Mutations in a minibinder designed against a DUF501 domain-containing protein

The target was a DUF501 domain-containing protein from Oceanospirillaceae.

Target sequence: MSSPDLLTDSDIQFIEQALGRVPRGIISVSSRSPEGQPTALKMHCVVGEAPFPTHFWLCHPLLIEKINFLESQRLVKPLELLIEETPALAKAFLEDQKRYQAIRNACLTDLDKAYLLKLGILEQYLEKRGIGGIEDFSKIRCLHMQIAHLISDDNVIGQWLQDHFNILDFSEDLNEFRQRIKRDKLIENAL

Starting binder sequence: DEEEDEEIRRKFANLFIIHEFDAEYVLEIGIKDLDFFKEYVAKNAKNASEEEIQELIDYVKRKR

The two are predicted to dock like this:
Amino acid sequence: MSSPDLLTDSDIQFIEQALGRVPRGIISVSSRSPEGQPTALKMHCVVGEAPFPTHFWLCHPLLIEKINFLESQRLVKPLELLIEETPALAKAFLEDQKRYQAIRNACLTDLDKAYLLKLGILEQYLEKRGIGGIEDFSKIRCLHMQIAHLISDDNVIGQWLQDHFNILDFSEDLNEFRQRIKRDKLIENAL
Amino acid sequence: DEEEDEEIRRKFANLFIIHEFDAEYVLEIGIKDLDFFKEYVAKNAKNASEEEIQELIDYVKRKR
Repeated sequence: MSSPDLLTDSDIQFIEQALGRVPRGIISVSSRSPEGQPTALKMHCVVGEAPFPTHFWLCHPLLIEKINFLESQRLVKPLELLIEETPALAKAFLEDQKRYQAIRNACLTDLDKAYLLKLGILEQYLEKRGIGGIEDFSKIRCLHMQIAHLISDDNVIGQWLQDHFNILDFSEDLNEFRQRIKRDKLIENAL
Repeated sequence: DEEEDEEIRRKFANLFIIHEFDAEYVLEIGIKDLDFFKEYVAKNAKNASEEEIQELIDYVKRKR
């Protein structure tokens, strides 16, 4: 481990500017832009004696705002319907949920597990809470969580978003992105 | 009151510097286990006033 996966001072400053604060419980930066800026954070499972089911946190302001725009265009509900209507996609998304859980749960220490068992929530945390803490694994909750999972590991909804909207193009600013989405009717055409 | 629920969730997340969805999960646990919630907010309240902490505790009490 020549370069520890630890946060640098520069990473911390970037994250604080992007999120307004530095989140508690960061393990590492799980993904970076081509220019080296943090894009997603990997998070501890138990912090301050509380369980946190969100394992990857999107932290690049350009990506956050592109996703905010897509959500403002009411994309989430039609995507959830597409998952419901498409068995292969639903199966792949369930596999994403399970893989997300496996990655997160591997970060629990024995002390964390004992504590969650004492609270009576260990099984719920391990098996019932998926991406973004969601209980219904067929639902998205927010697109930010799917992109954070995609760029840190893999995610079929995140990949669908990238395929249709090219979100991860860091050379395209928010205004250019919004104009292209509207001009080319990309949301309508993707659905 | 869904507006109050959203407001408290965001306030909790901001005061405790945690993701809004994690705040929701901790509140959900706290509604079922008030002692857990009281201990959590007491131990982790770096940026919250006593009044703000009590507001969160009162919210959890009302939802039980």

All structures and binding outcomes described here were predicted in silico, not measured.

In the first round, the binder received asparagine in place of Ile17, isoleucine in place of Glu28 and valine in place of Phe36, and its predicted interaction lost much strength against the parent, the best design so far. Asn17, in a loop, kept a backbone hydrogen bond with the target's Arg24 but no longer touched Pro23. Ile28 gave up a salt bridge to the target's Arg129, and Val36 reached Leu119 but not Ala50. Any of these losses could have contributed.

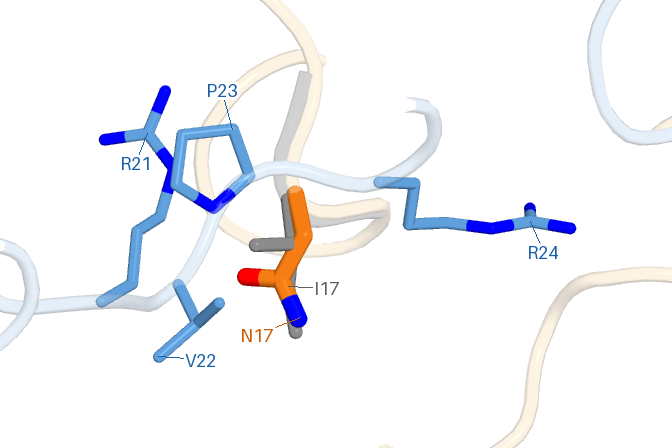
Asparagine in place of Ile17 near Arg21, Pro23 and Arg24, with the old side chain gray, the new one orange and target residues blue. Each close-up shows one of several predicted models, with close polar atoms joined by dashes; the text counts only contacts that most of the models share.

With arginine in place of Asn14, leucine in place of Phe16 and isoleucine in place of Asp22, predicted affinity was severely compromised. The complex could not be modelled reliably. The first two positions had only grazed the target, whereas Asp22, in the second helix, had hydrogen-bonded to the side chain and backbone of the target's Thr54, which an isoleucine side chain cannot do.

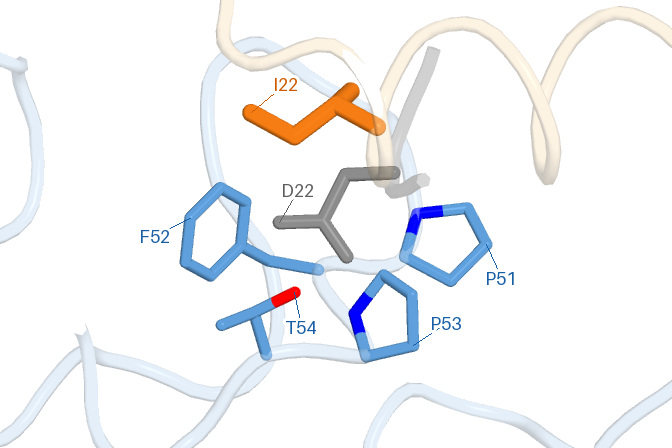
Isoleucine in place of Asp22, with the target's Phe52 and Thr54.

Tyrosine in place of Asn14, glycine in place of Ile17 and tryptophan in place of Phe36 strengthened predicted binding. Tyr14 made only slight contact, and Gly17 retained the backbone bond to the target's Arg24 without any side-chain packing. Trp36, in the third helix, still covered the target's Ala50 and Leu119 and added a hydrogen bond to Tyr115. Its larger ring may have suited this patch, although its effect was not isolated. This variant became the parent.

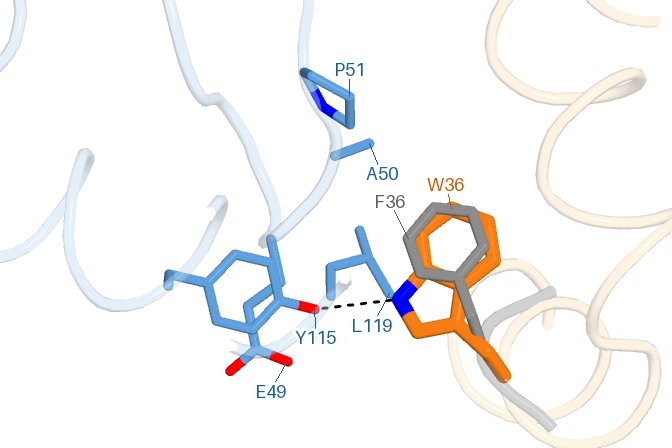
Tryptophan in place of Phe36, with the target's Ala50, Tyr115 and Leu119.

The combination of glutamate in place of Gly17, tyrosine in place of Ile18 and tyrosine in place of Glu28 was predicted to be affinity-reducing. Glu17 packed against the target's Arg21 and Arg24, and Tyr18 preserved the contact with Phe52. Tyr28 exchanged the salt bridge to the target's Arg129 for packing on Gln124, perhaps a poor substitute for paired charges.

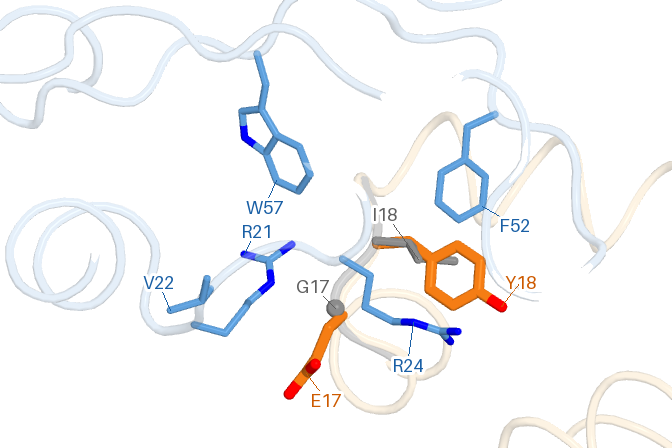
Tyrosine in place of Ile18 and glutamate in place of Gly17, with the target's Arg21, Arg24 and Phe52.

When the binder was modified with tryptophan in place of Tyr25, aspartate in place of Glu28 and lysine in place of Asn44, its predicted affinity fell sharply. Trp25 touched more of the target, adding Ile121 and Tyr125. However, Asp28 was apparently too short to reach the target's Arg129, and Lys44 lost the hydrogen bonds to Arg24 and the Gly48 backbone.

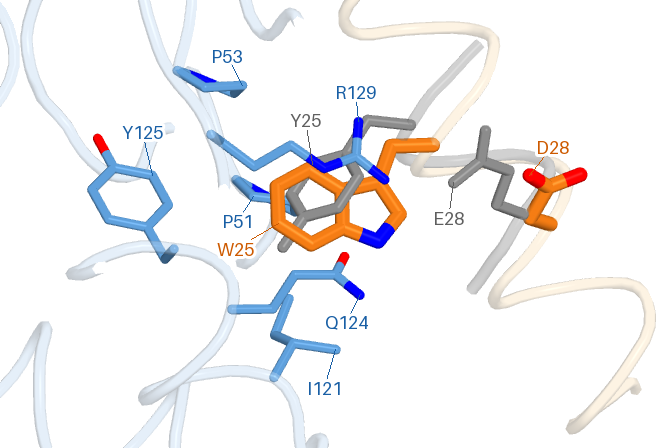
Tryptophan in place of Tyr25 and aspartate in place of Glu28, with the target's Ile121, Gln124, Tyr125 and Arg129.

The variant with lysine in place of Phe21 and tyrosine in place of Asp22 made a far weaker predicted interaction than the parent, and no dependable pose emerged. Phe21 had nestled among the target's Thr54, Gly132, Arg141, Cys142 and Met145. A positive charge beside that arginine, and a bulky ring where aspartate had bonded to Thr54, were both plausible causes.

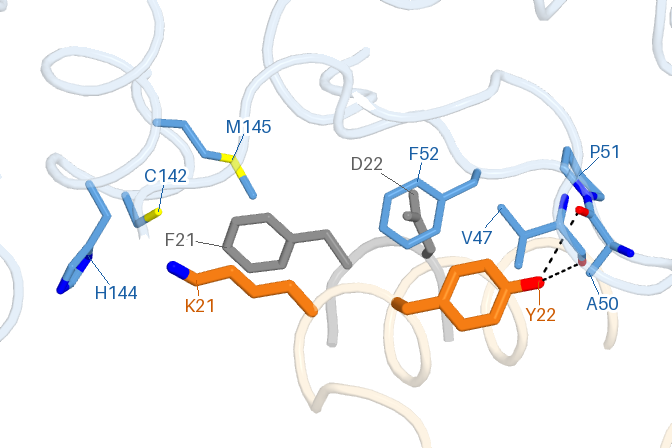
Lysine in place of Phe21 and tyrosine in place of Asp22, with the target's Phe52, Cys142 and Met145.

For leucine in place of Phe21, proline in place of Val26 and arginine in place of Lys43, predicted affinity was compromised. Leu21 gained a backbone bond to the target's Arg141 but lost Thr54 and Gly132, while Arg43 maintained the salt bridge to Glu49. Pro26 still touched the target's Phe52, yet may have distorted the second helix: the binder's Tyr25 shifted its contacts, and Glu28 lost its salt bridge.

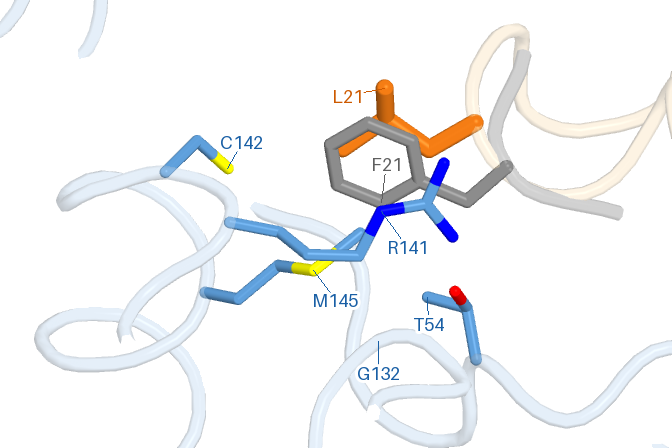
Leucine in place of Phe21, with the target's Thr54, Gly132, Arg141 and Met145.

Methionine in place of Trp36 and tyrosine in place of Lys43 greatly weakened predicted binding. Met36 held on to the target's Leu119 but lost Ala50 and Tyr115, suggesting that a flexible chain covered this patch less well than a broad ring. The uncharged Tyr43 forfeited the salt bridge to the target's Glu49 and merely brushed Gly48.

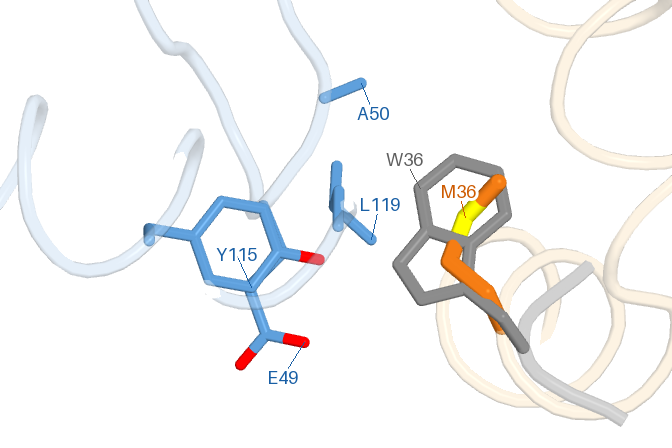
Methionine in place of Trp36, with the target's Ala50, Tyr115 and Leu119.

Aspartate in place of Glu24, paired with isoleucine in place of Trp36, was computed to be strongly affinity-reducing. Asp24 kept the salt bridge to the target's Arg141, whereas Ile36, like valine and methionine before it, contacted only Leu119. The missing ring was therefore the likelier cause.

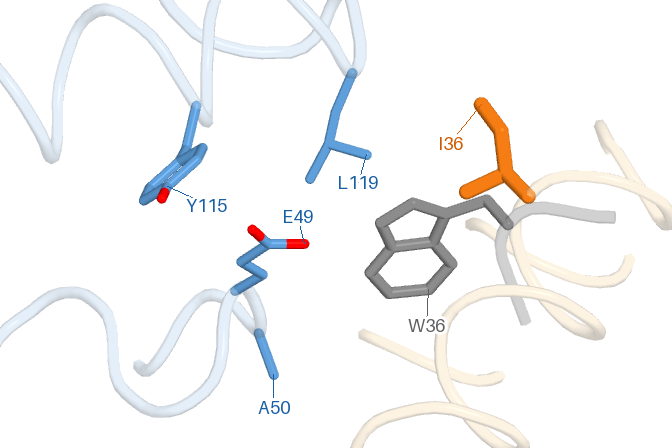
Isoleucine in place of Trp36, with the target's Ala50, Tyr115 and Leu119.

On introducing tryptophan in place of Tyr14, tyrosine in place of Phe21 and valine in place of Asp22, predicted affinity fell. Trp14 packed on the target's Gly20 and Arg21, and Tyr21 kept the phenylalanine's contacts except Gly132. Val22 still lay against the target's Phe52 and Thr54 but made no hydrogen bonds, so a small nonpolar residue seemed to fit there without replacing what aspartate provided.

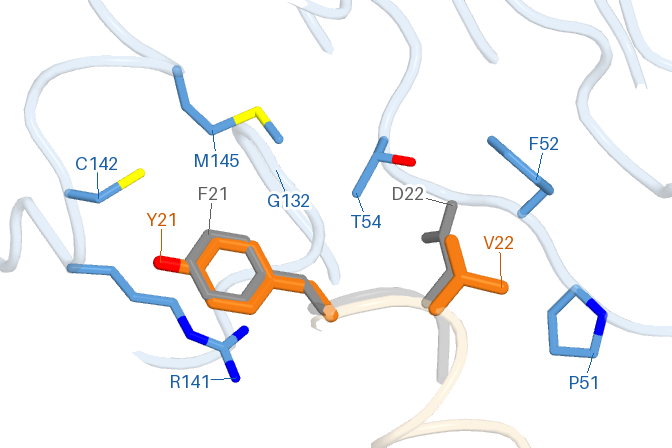
Tyrosine in place of Phe21 and valine in place of Asp22, with the target's Phe52, Thr54 and Gly132.

The predicted interaction of the variant with leucine in place of Phe21 and asparagine in place of Ile29 lost much of the parent's strength. Leu21 again missed the target's Thr54 and Gly132. Asn29 put a polar group against the target's Ile121 and no longer reached Pro51, while the binder's Trp36 lost its contacts with the target's Ala50 and Tyr115. Nonpolar packing thus appeared to suffer at several points.

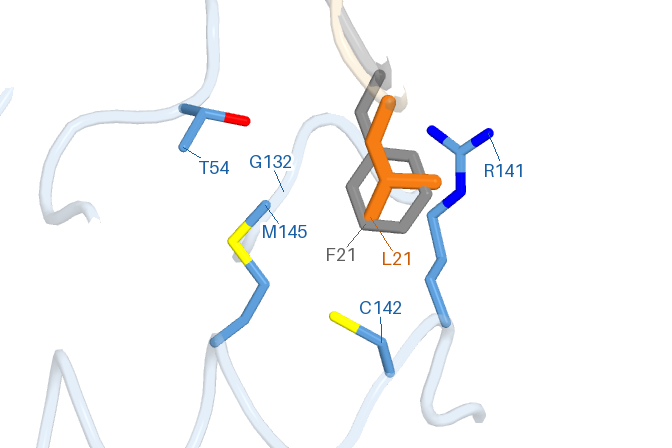
Leucine in place of Phe21, with the target's Gly132, Arg141, Cys142 and Met145.

With histidine in place of Asp22, tryptophan in place of Val26 and histidine in place of Asn44, predicted affinity was heavily compromised. The modelled arrangement was too uncertain to assign contacts. Two larger side chains may have crowded the target's loop around Phe52, and the bonds from the binder's Asn44 to the target's Arg24 and Gly48 were also at risk.

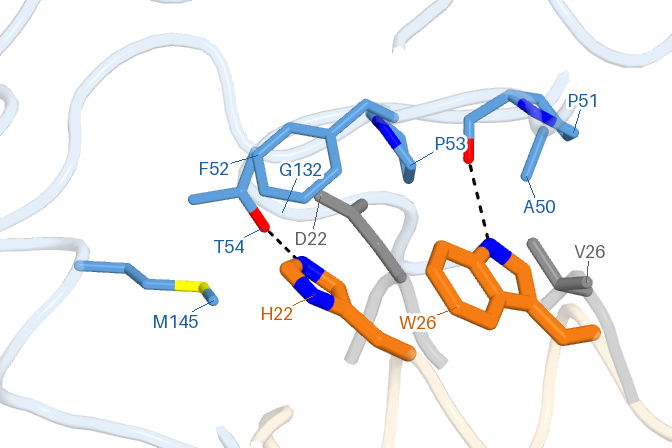
Histidine in place of Asp22 and tryptophan in place of Val26, with the target's Pro51, Phe52 and Thr54.

Tyrosine in place of Phe16 and isoleucine in place of Val26 strengthened predicted binding, and both were carried into the new parent. Tyr16, like phenylalanine, scarcely met the target's Arg24. Ile26 packed on the target's Ala50 where valine had touched Phe52, and its extra carbon may have improved the fit against this loop. The binder's Trp36 lost its bond to the target's Tyr115, which was therefore probably dispensable.

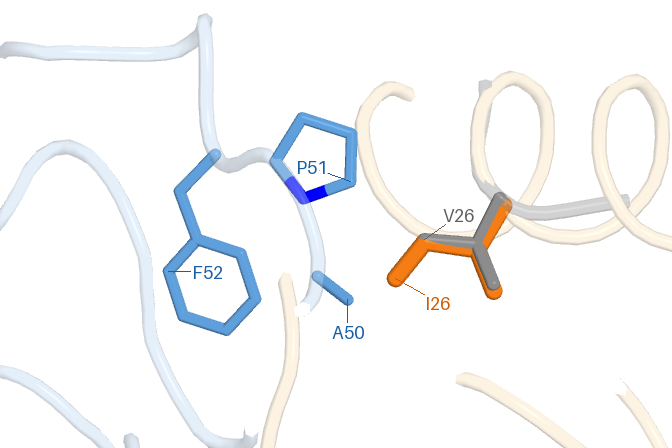
Isoleucine in place of Val26, with the target's Ala50, Pro51 and Phe52.

Together, proline in place of Glu20, proline in place of Asp35 and aspartate in place of Lys46 were predicted to be affinity-enhancing. Lys46, in a loop, had sat near the target's similarly charged Arg24, whereas Asp46 formed a salt bridge with Arg21. The prolines made little or no contact, but may have stiffened the beginnings of their helices. Although the contributions could not be separated, all three mutations entered the parent.

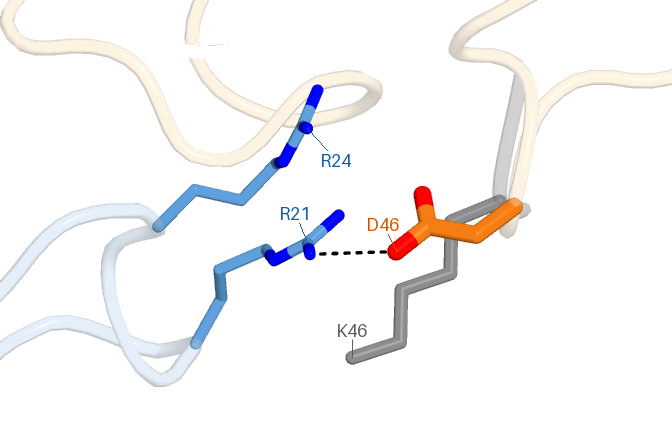
Aspartate in place of Lys46, with the target's Arg21 and Arg24.

When the binder was given tryptophan in place of Asp22, tryptophan in place of Tyr25 and leucine in place of Asn44, predicted affinity fell steeply, leaving no trustworthy pose. Trp25 had been accommodated in an earlier model, so suspicion fell more on the bulk at position 22, against the target's Phe52 to Thr54, and on the loss of asparagine's hydrogen-bonding group.

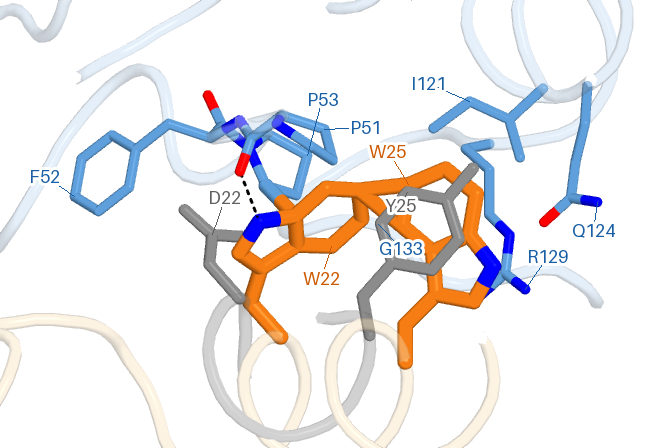
Tryptophan in place of both Tyr25 and Asp22, with the target's Phe52, Pro53, Gln124 and Arg129.

The variant with leucine in place of His19 and asparagine in place of Tyr40 interacted far more weakly than the parent in the prediction. Leu19 kept the loop's contacts with the target's Thr54, Trp57 and Met145. Asn40 traded aromatic packing on the target's Gly48 and Ala50 for a hydrogen bond to the Glu49 backbone, which was the more evident, though unproven, cause.

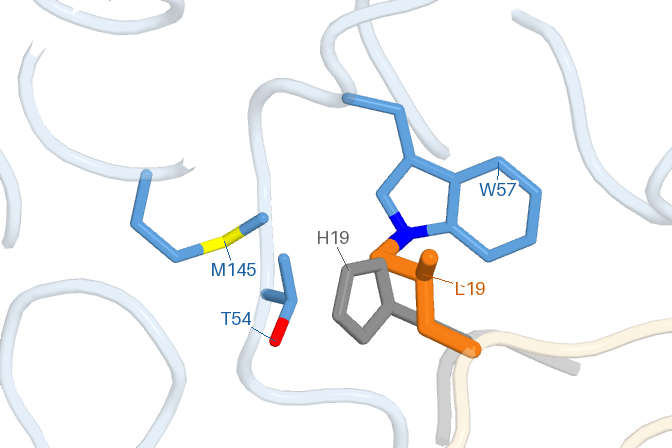
Leucine in place of His19, with the target's Thr54, Trp57 and Met145.

For glutamine in place of Asp22, arginine in place of Glu28 and leucine in place of Tyr40, predicted affinity was greatly compromised. Gln22 bonded to the backbone of the target's Thr54 but no longer to its side chain. Arg28 found a salt bridge with the target's Glu135, at the price of approaching the positive Arg129. Leu40 packed on the target's Glu49 and Ala50, leaving Gly48.

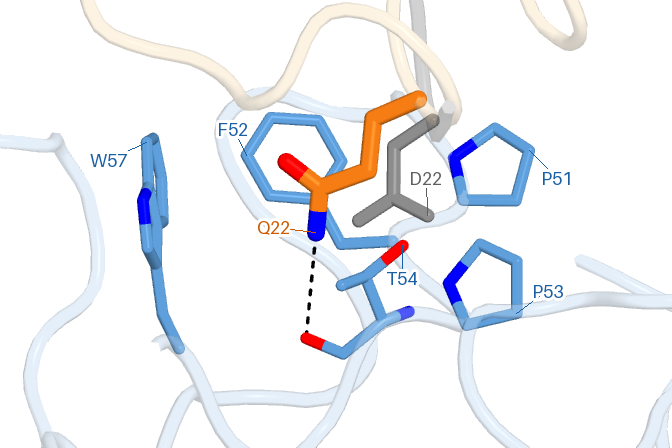
Glutamine in place of Asp22, with the target's Phe52, Pro53 and Thr54.

Tryptophan in place of Gly17, leucine in place of Tyr40 and glutamine in place of Asp46 weakened predicted binding. Trp17 added packing on the target's Arg21, but the neutral Gln46 lost the salt bridge to that residue, and Leu40 again missed Gly48. The added bulk apparently did not compensate.

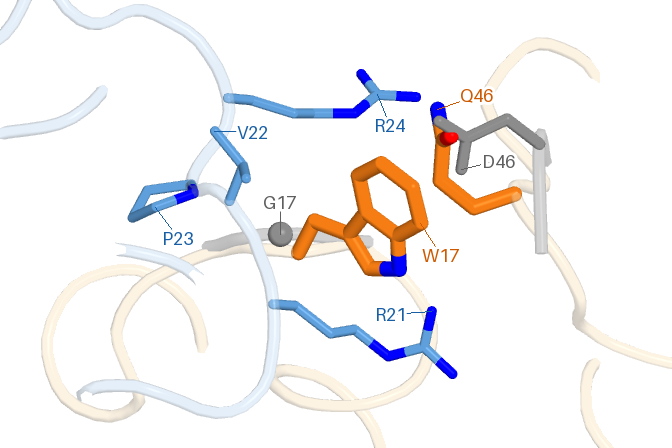
Tryptophan in place of Gly17 and glutamine in place of Asp46, with the target's Arg21 and Arg24.

The best design was thus the parent established in the fourteenth round, carrying Tyr14, Tyr16, Gly17, Pro20, Ile26, Pro35, Trp36 and Asp46. Its interface was modelled with confidence, and its predicted binding was far stronger than that of the starting design.

Final binder sequence: DEEEDEEIRRKFAYLYGIHPFDAEYILEIGIKDLPWFKEYVAKNADNASEEEIQELIDYVKRKR

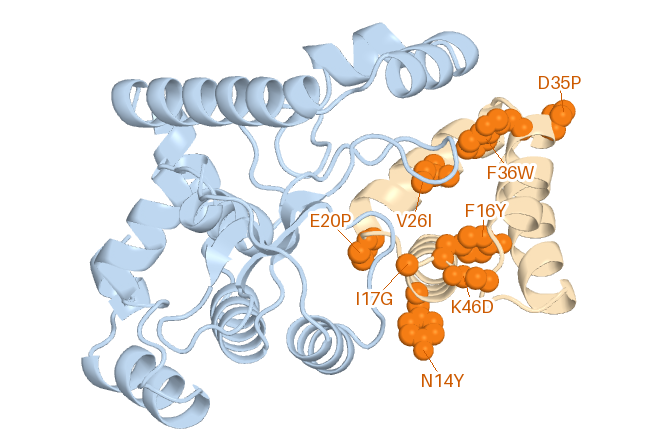
The final complex, with the target pale blue, the binder pale orange and side chains that differ from the start as orange spheres.

Because mutations always came in groups, the preferences at single positions remained inferences. The predictions favored an interface centred on the binder's second helix, with phenylalanine at position 21 beside the target's Cys142 and Met145, aspartate at 22 bonding to Thr54, and tyrosine at 25 reaching Pro51 and Gln124. Isoleucines at 26 and 29 suited the target's nonpolar stretch from Ala50 to Phe52. In the third helix, aromatic rings were favored at 36, over the target's Ala50 and Leu119, and at 40, over Gly48.

Around this core, the predictions favored acidic binder residues at 24, 28 and 46, facing the target's Arg141, Arg129 and Arg21, a basic residue at 43 facing Glu49, and asparagine at 44 bonding to Arg24 and Gly48. Glycine sufficed at 17, where the backbone made the bond. The changes they disfavored were replacing Asp22, especially with a bulky residue, removing the rings at 21, 36 or 40, and giving up salt bridges or hydrogen bonds for extra packing.